# Mutations in a minibinder against ribosomal RNA small subunit methyltransferase I

The target is bacterial ribosomal RNA small subunit methyltransferase I.

Target sequence: MTTGRLLLAATPLGQAGDASARLVAALRSADVVAAEDTRRIRTLAQTLDVTPSGKVVSFFDQNEAARVPWLVEEIAAGATVLVVSDAGMPLVSDPGYRLVTACVAAGQRVECLPGPSAVTTALAVSGLPCDRFCFEGFAPRKHAARLTWFGALAAEPRTWVFFESPRRLAECLRDAAARLGADRQAVVCRELTKTHEEVRRGTLGELAEWAADGVLGEITVVVAGAVARVDVDELVAEVVARVDAGAGVKDACAEVIAANPGAPSRRDLYDAVLRARQ

Starting binder sequence: MSEEERRELKRRIAELRREKERAQAEFQRKDDERKRKRAEEGESPEAAGENAAARAELDRVLDEYYKAKERLSA

Modelled complex:
């Protein structure tokens, strides 16, 4: 009699050799395999030379709510339930969150079998800072929705990652350039871990031109965070105006810094003011 | 469903769960054996046939088990 549990397991992005030994063992022995696409998981299992011995069921956004109660009951009865997505780490882009929440609420064991993720793979090869980042899901399909979506992210200071279809990529990058600026740095990763993997780094404007002839394959885009633009000469002028009206120089610098997110350090502004008054 | 019918269904489900566990173990054993023989001697029609028979029995028991579970939830 084994204690039931939920296992969330990463699957390969494009190289079967990236499948962990623990994924192979879980595919073999899980009582239930809940997969986004049951045909894809069976193909992967065949490639890994493993045959699931349990029940294989579909588990995707539209049926998640219906599946959760009986999966929780299976776990309560001692079953191991394995959740996988089509590729990569589950829950990064639905489904599975409702199931995890229900299992946690029921006091059931929830474990993750680590492994491939398109998000972290793209960040690792991007050359952009990744100590802090956001994942924003799939870009909206419609032009107007994309413009609104990019607009909401225009000031995001962290590196951020999104998915897009190859068919829409060129249009999407043009919309991104329009809202984030054509000079914003980004990286397009296509076909990560696959034979024809391509990592293309450049500005959004350059990448939009590159994509205009069409691209193929699965796409992950990494966007550099916004850099606060600071016009030091404008800040110096503001300090000088306050000093001319009677403020002390150091107090005026402090006031200007407080009023302007992204301002330089007090020392740097003070030094710039002193230089300007010469 | 009556209380007595429900209790009987629960007993049947417990029996089917044990049968499922035995069928899973038997299939895993036959599949391991098939893979070992394939690695040592090349593909064996006899091992493939035994594996397929064990799989068919597992599928039958899985179907019965989950149908019973579904009926209990109705």
């Amino acid at each position: 009699m084994t204690t039931g549990r939920l296992l969330l397991a990463a699957t390969p992005l494009g190289q079967a050799g990236d499948a962990s030994a623990r994924l192979v063992a879980a595919l073999r022995s899980a009582d239930v395999v809940a997969a986004e696409d049951t045909r894809r998981i069976r193909t992967l299992a065949q490639t890994l030379d493993v045959t699931p011995s349990g029940k294989v069921v579909s588990f995707f956004d539209q049926n998640e709510a219906a599946r959760v109660p009986w999966l929780v009951e299976e776990i309560a009865a001692g079953a191991t339930v394995l959740v996988v997505s089509d590729a990569g780490m589950p829950l990064v882009s639905d489904p599975g969150y409702r199931l995890v929440t229900a299992c946690v609420a029921a006091g059931q064991r929830v474990e993750c079998l680590p492994g491939p993720s398109a998000v972290t793979t793209a960040l690792a090869v991007s050359g952009l800072p990744c100590d802090r980042f956001c994942f924003e899901g799939f870009a909206p399909r419609k032009h107007a929705a994309r413009l609104t979506w990019f607009g909401a992210l225009a000031a995001e200071p962290r590196t951020w990652v999104f998915f897009e279809s190859p068919r829409r990529l060129a249009e999407c990058l043009r919309d991104a350039a329009a809202r984030l600026g054509a000079d914003r740095q980004a990286v397009v990763c296509r076909e990560l871990t696959k034979t024809h993997e391509e990592v293309r780094r450049g500005t959004l404007g350059e990448l939009a031109e590159w994509a205009a002839d069409g691209v193929l394959g699965e796409i992950t885009v990494v966007v550099a965070g916004a850099v606060a633009r600071v016009d030091v000469d404008e800040l110096v002028a503001e300090v000088v105006a306050r000093v001319d009206a009677g403020a002390g120089v150091k107090d005026a610098c402090a006031e200007v810094i407080a009023a302007n997110p992204g301002a330089p350090s007090r020392r740097d502004l003070y030094d710039a003011v002193l230089r300007a008054r010469q | 469903m009556s209380e007595e019918e429900r209790r009987e269904l629960k007993r049947r489900i417990a029996e089917l769960r044990r049968e499922k566990e035995r069928a899973q173990a038997e299939f895993q054993r036959k599949d391991d054996e098939r893979k070992r023989k394939r690695a040592e001697e090349g593909e064996s029609p006899e091992a493939a046939g035994e594996n397929a028979a064990a799989r068919a029995e597992l599928d039958r028991v899985l179907d019965e088990y989950y149908k019973a579970k579904e009926r209990l939830s109705a």

All structures and effects on binding here are computed predictions, presumably reasonable guesses but not measurements.

## Lysine in place of Leu62

Leu62, on the binder's second helix, only grazes target Ser53, Gly54 and Lys55. With lysine there, the variant is predicted to be a far weaker binder than the starting design.

It settles into no reliable pose, so there are no contacts to explain the loss. The starting design remains the incumbent.

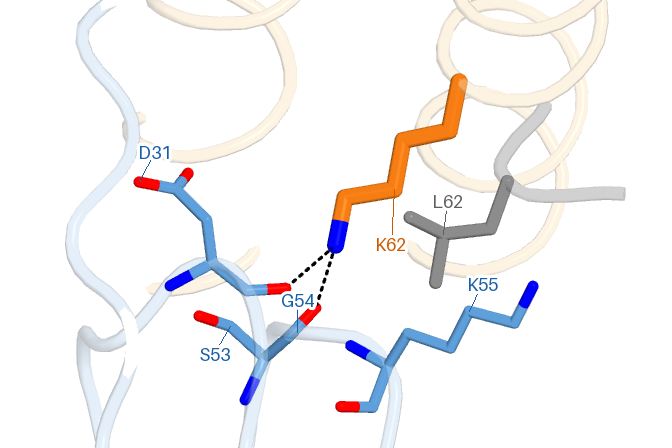
Lysine (orange, new) in place of binder Leu62 (gray, old), with target Asp31, Ser53, Gly54 and Lys55 in blue. These views use one predicted model apiece and draw its polar contacts as dashes; only those that persist from model to model count as bonds in the text.

## Leucine in place of Gln28, lysine in place of Leu62

The same lysine now comes with leucine in place of Gln28, a first-helix residue that lies against target Arg28 and Ser53, hydrogen bonding to the arginine's backbone and to the serine. This variant is predicted to bind far better and becomes the incumbent.

Leu28 rests on target Arg28, with a backbone hydrogen bond to it. Lys62 lies against target Gly54 and hydrogen bonds to the backbone there and at Ser53, while binder Gln24 gains bonds to target Ser53 and the Ser29 backbone. Since lysine alone fares badly, Leu28 makes the difference in this background, perhaps by letting the target loop settle within the lysine's reach.

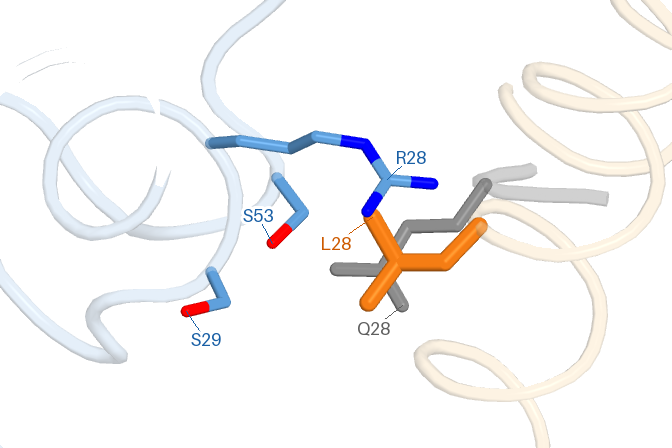
Leucine in place of binder Gln28, with target Arg28, Ser29 and Ser53.

## Aspartate in place of Lys62

Aspartate replaces the lysine that bonds to the backbone of target Ser53 and Gly54. Against the incumbent, the prediction comes out far worse.

No dependable pose emerges. Aspartate is short and cannot donate hydrogen bonds to backbone carbonyls as lysine can, a plausible reason for the loss. Lys62 stays.

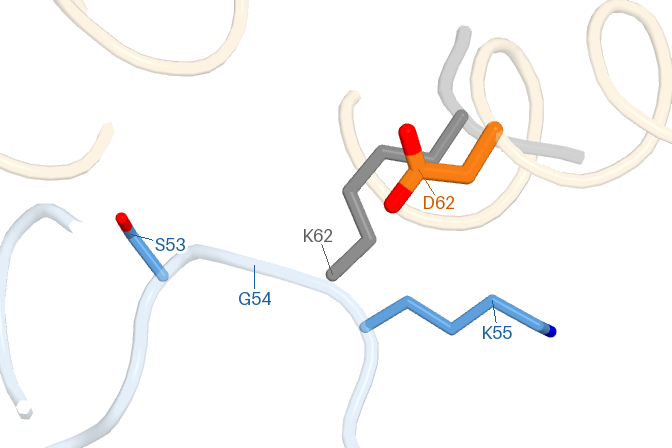
Aspartate in place of binder Lys62, with target Ser53, Gly54 and Lys55.

## Histidine in place of Gln24, asparagine in place of Tyr65

Binder Gln24 hydrogen bonds to target Ser53 and the Ser29 backbone, whereas Tyr65 just brushes target Glu74. Consider histidine and asparagine in their respective places: they are predicted to hurt binding badly, and both are dropped.

The binder's placement becomes uncertain. A rigid imidazole may fail to reproduce glutamine's bonding geometry, but the two mutations cannot be judged separately.

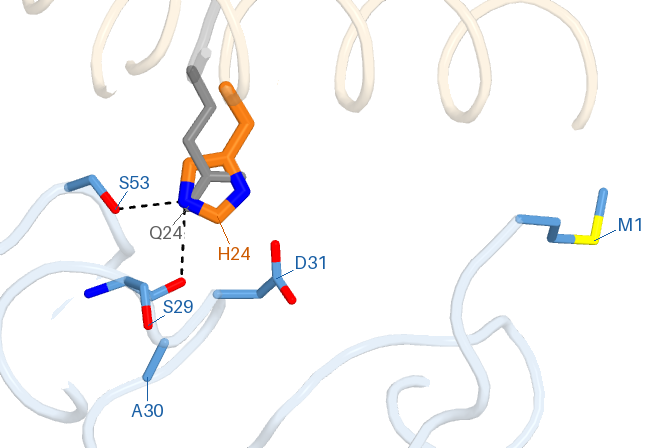
Histidine in place of binder Gln24, with target Met1, Ser29, Ala30, Asp31 and Ser53.

## Glutamate in place of Arg55, aspartate in place of Lys62

Glutamate replaces binder Arg55, which skims target Thr51 and Pro52, and aspartate again replaces the loop-binding Lys62. In short, binding is likely far worse, and the incumbent stands.

The complex has no trustworthy arrangement. Because Asp62 alone already fares so poorly, this says little about Glu55.

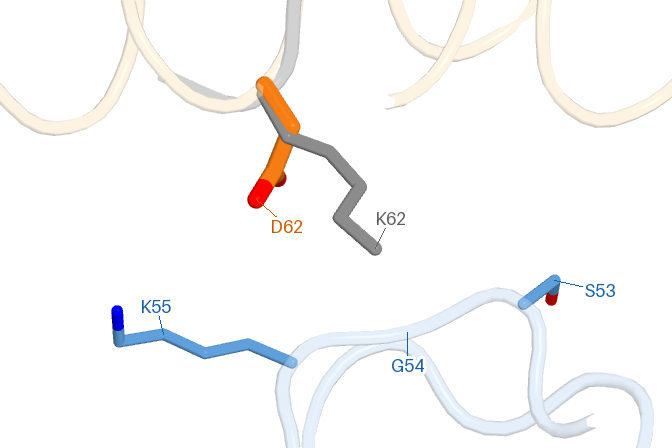
Aspartate in place of binder Lys62, laid onto the incumbent's pose, with target Ser53, Gly54 and Lys55.

## Tyrosine in place of Asp31, histidines in place of Lys35 and Lys69

Binder Asp31, here changed to tyrosine, lightly contacts target Arg28 and Thr51. Of the lysines changed to histidine, Lys35 bonds to the backbone of target Asp49, near the like charge of Arg28, and Lys69 forms a salt bridge with target Glu74. The modelled interaction suffers greatly, and none of these mutations is kept.

Without a credible pose, I can only suspect lost lysine contacts or crowding by the tyrosine.

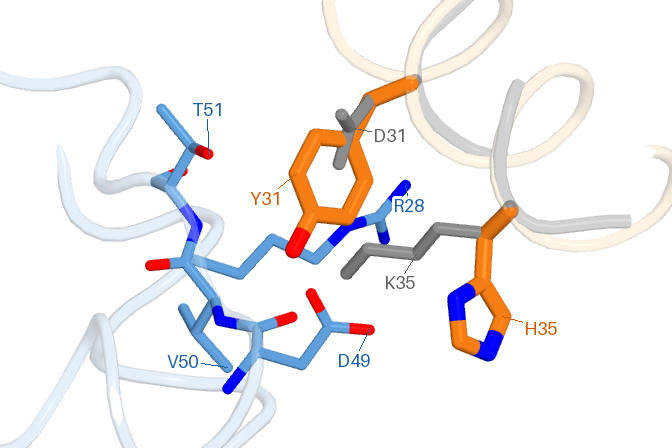
Tyrosine and histidine in place of binder Asp31 and Lys35, laid onto the incumbent's pose, with target Arg28, Asp49, Val50 and Thr51.

## Serine in place of Lys62, glutamine in place of Tyr66

Binder Lys62 holds the backbone of target Ser53 and Gly54, and Tyr66 leans on target Lys55 and Trp70. With serine and glutamine in their places, the variant is a far weaker predicted binder and is set aside.

Ser62 makes no lasting contact, and Gln66 hardly reaches target Trp70 and Glu74. Binder Leu28 and Arg55 pick up contacts with target Ser53, but Leu28 loses its backbone bond to target Arg28. Both smaller side chains probably leave the second helix less supported, though their shares are unknown.

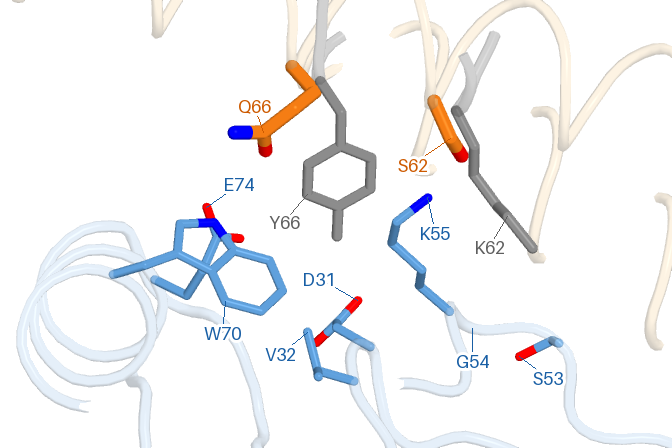
Glutamine and serine in place of binder Tyr66 and Lys62, with target residues including Ser53, Gly54, Lys55, Trp70 and Glu74.

## Proline in place of Asp31, phenylalanine in place of Tyr65

Both original binder residues make only marginal contact, Asp31 with target Arg28 and Thr51, and Tyr65 with target Glu74. The variant with proline and phenylalanine is expected to bind far worse, leaving the incumbent unchanged.

It finds no convincing pose. Proline lacks the amide hydrogen a helix needs and may distort the first helix, although the phenylalanine could also contribute.

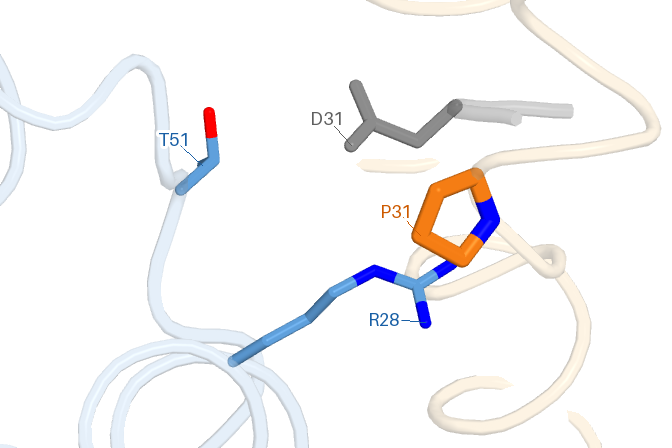
Proline in place of binder Asp31, laid onto the incumbent's pose, with target Arg28 and Thr51.

## Histidine in place of Lys69

This time the only mutation is histidine in place of Lys69, the salt-bridge partner of target Glu74. Compared with the incumbent, predicted binding is worse, so the lysine stays.

His69 scarcely meets Glu74, and binder Tyr65 now lies against that glutamate. Shorter and mostly neutral, histidine is presumably a poor substitute in a charge pair.

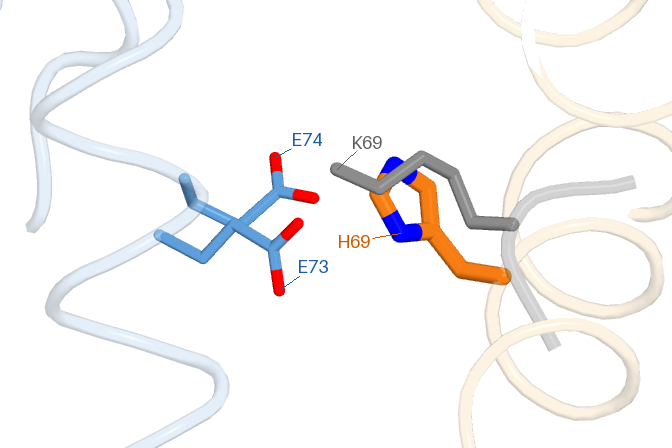
Histidine in place of binder Lys69, with target Glu73 and Glu74.

## Lysine in place of Glu21

Now take lysine in place of binder Glu21, a first-helix residue with no persistent target contact. It is predicted to help binding, and this variant becomes the incumbent.

Lys21 makes only glancing contact with target Thr2 and Asp31, too little to explain the gain. Reversing a negative charge near that aspartate may improve the electrostatics.

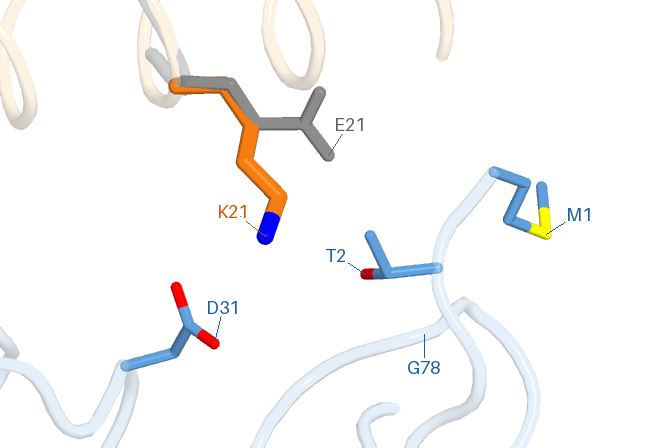
Lysine in place of binder Glu21, with target Met1, Thr2, Asp31 and Gly78.

## Glutamate in place of Arg11, tyrosine in place of Phe27, glutamine in place of Glu64

Binder Phe27 sits against target Thr51 and Ser53, while Arg11 and Glu64 have no consistent target partners. The short version for glutamate, tyrosine and glutamine at positions 11, 27 and 64 is better predicted binding, and all are carried forward.

Tyr27 stays against Ser53 but no longer Thr51, and binder Asp31 gains a salt bridge with target Arg28. Glu11 and Gln64 remain unengaged. The new bridge may account for the gain, but no single mutation can be credited.

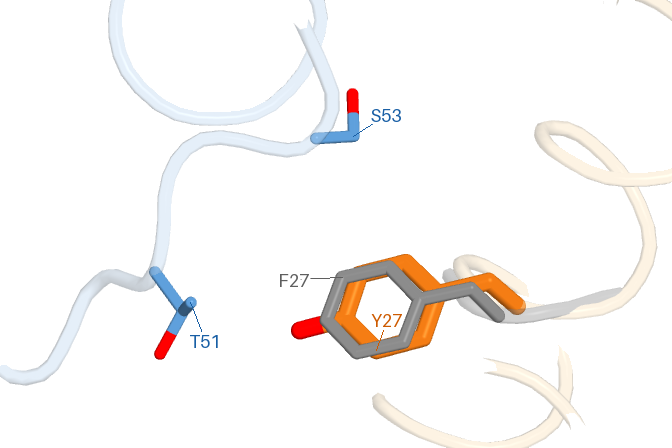
Tyrosine in place of binder Phe27, with target Thr51 and Ser53.

## Leucine in place of Lys62, tyrosine in place of Lys69

In this incumbent, Lys62 bonds to the backbone of target Ser53 and Gly54, and Lys69 pairs with target Glu73 and Glu74. With leucine and tyrosine replacing them, the computed interaction suffers, so both lysines stay.

Leu62 merely brushes Ser53, while Tyr69 rests on target Trp70 and hydrogen bonds to Glu73. Binder Gln24 and Leu28 also close against Ser53. The added packing apparently does not repay the lost backbone bonds and salt bridges.

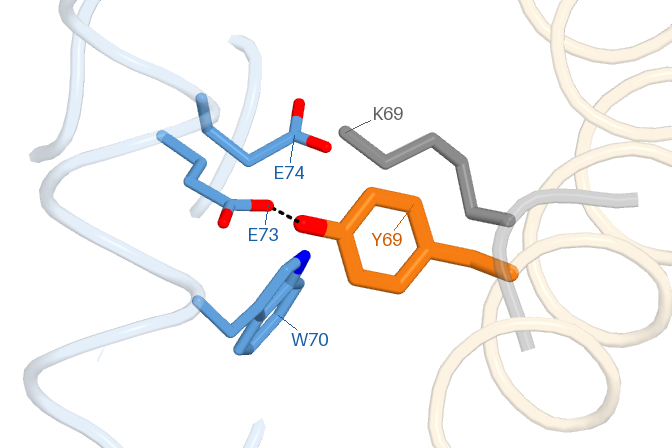
Tyrosine in place of binder Lys69, with target Trp70, Glu73 and Glu74.

## Threonine in place of Asp32, lysine in place of Tyr66

Binder Asp32 forms a salt bridge with target Arg28, and Tyr66 lies along target Lys55. With threonine and lysine in their places, the variant is a far weaker predicted binder, and the incumbent holds.

Thr32 offers Arg28 only a hydrogen bond, Lys66 makes scant contact with Lys55, and binder Lys20 loses its salt bridge to target Asp31. Lost charge pairing and the exchange of an aromatic ring for a like charge beside Lys55 could both contribute.

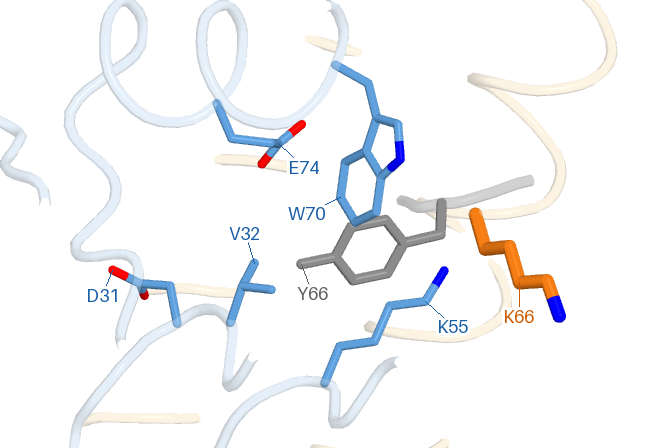
Lysine in place of binder Tyr66, with target Asp31, Val32, Lys55, Trp70 and Glu74.

## Glutamate in place of Lys62

Glutamate replaces the binder lysine that engages the backbone of target Ser53 and Gly54. This variant is predicted to bind worse and is not kept.

Glu62 instead lies against target Lys55 and bonds to its backbone, while binder Leu28 gains contact with target Ser53. Glutamate cannot donate lysine's hydrogen bonds, but its length may let it find an alternative that aspartate misses, though the two acids are tried in different incumbents.

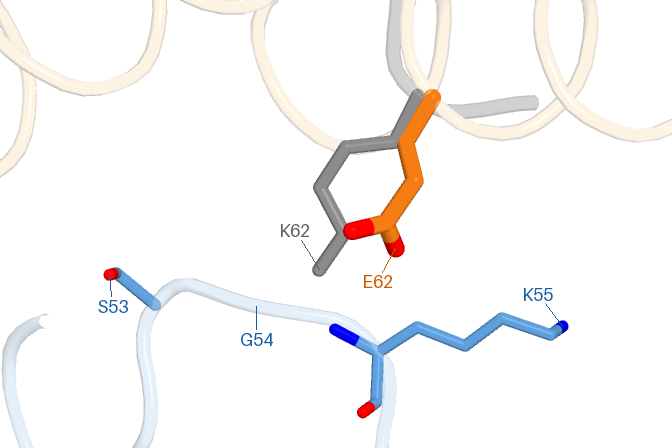
Glutamate in place of binder Lys62, with target Ser53, Gly54 and Lys55.

## What this target wants from a binder

The best design carries Glu11, Lys21, Tyr27, Leu28, Lys62 and Gln64. It is predicted to bind far better than the start, with a confidently modelled interface.

Final binder sequence: MSEEERRELKERIAELRREKKRAQAEYLRKDDERKRKRAEEGESPEAAGENAAARAELDRVKDQYYKAKERLSA

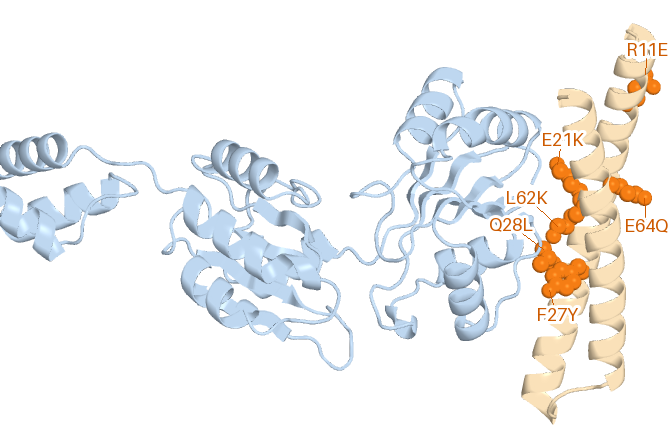
The final complex, with the target pale blue, the binder pale orange and side chains that differ from the start as orange spheres.

The predictions favor a binder that grips the target loop around Ser53 and Gly54 from both helices. Position 62 does best with lysine, a long hydrogen-bond donor, provided position 28 presents leucine to target Arg28. Binder Gln24 adds hydrogen bonds, and Tyr27 and Leu58 cover Ser53. An aromatic ring at 66 against target Lys55 also seems preferred, although positions 24 and 66 change only alongside others.

Around that center, the predictions favor complementary charges: binder Lys69 facing target Glu73 and Glu74, binder Lys20 and Lys21 near target Asp31, binder Asp31 and Asp32 facing target Arg28, and binder Arg38 facing target Asp49. They disfavor acids at 62, Lys62 alongside Gln28, and histidine at 69. Less directly, they argue against giving up the ring at 66 or placing proline within the first helix.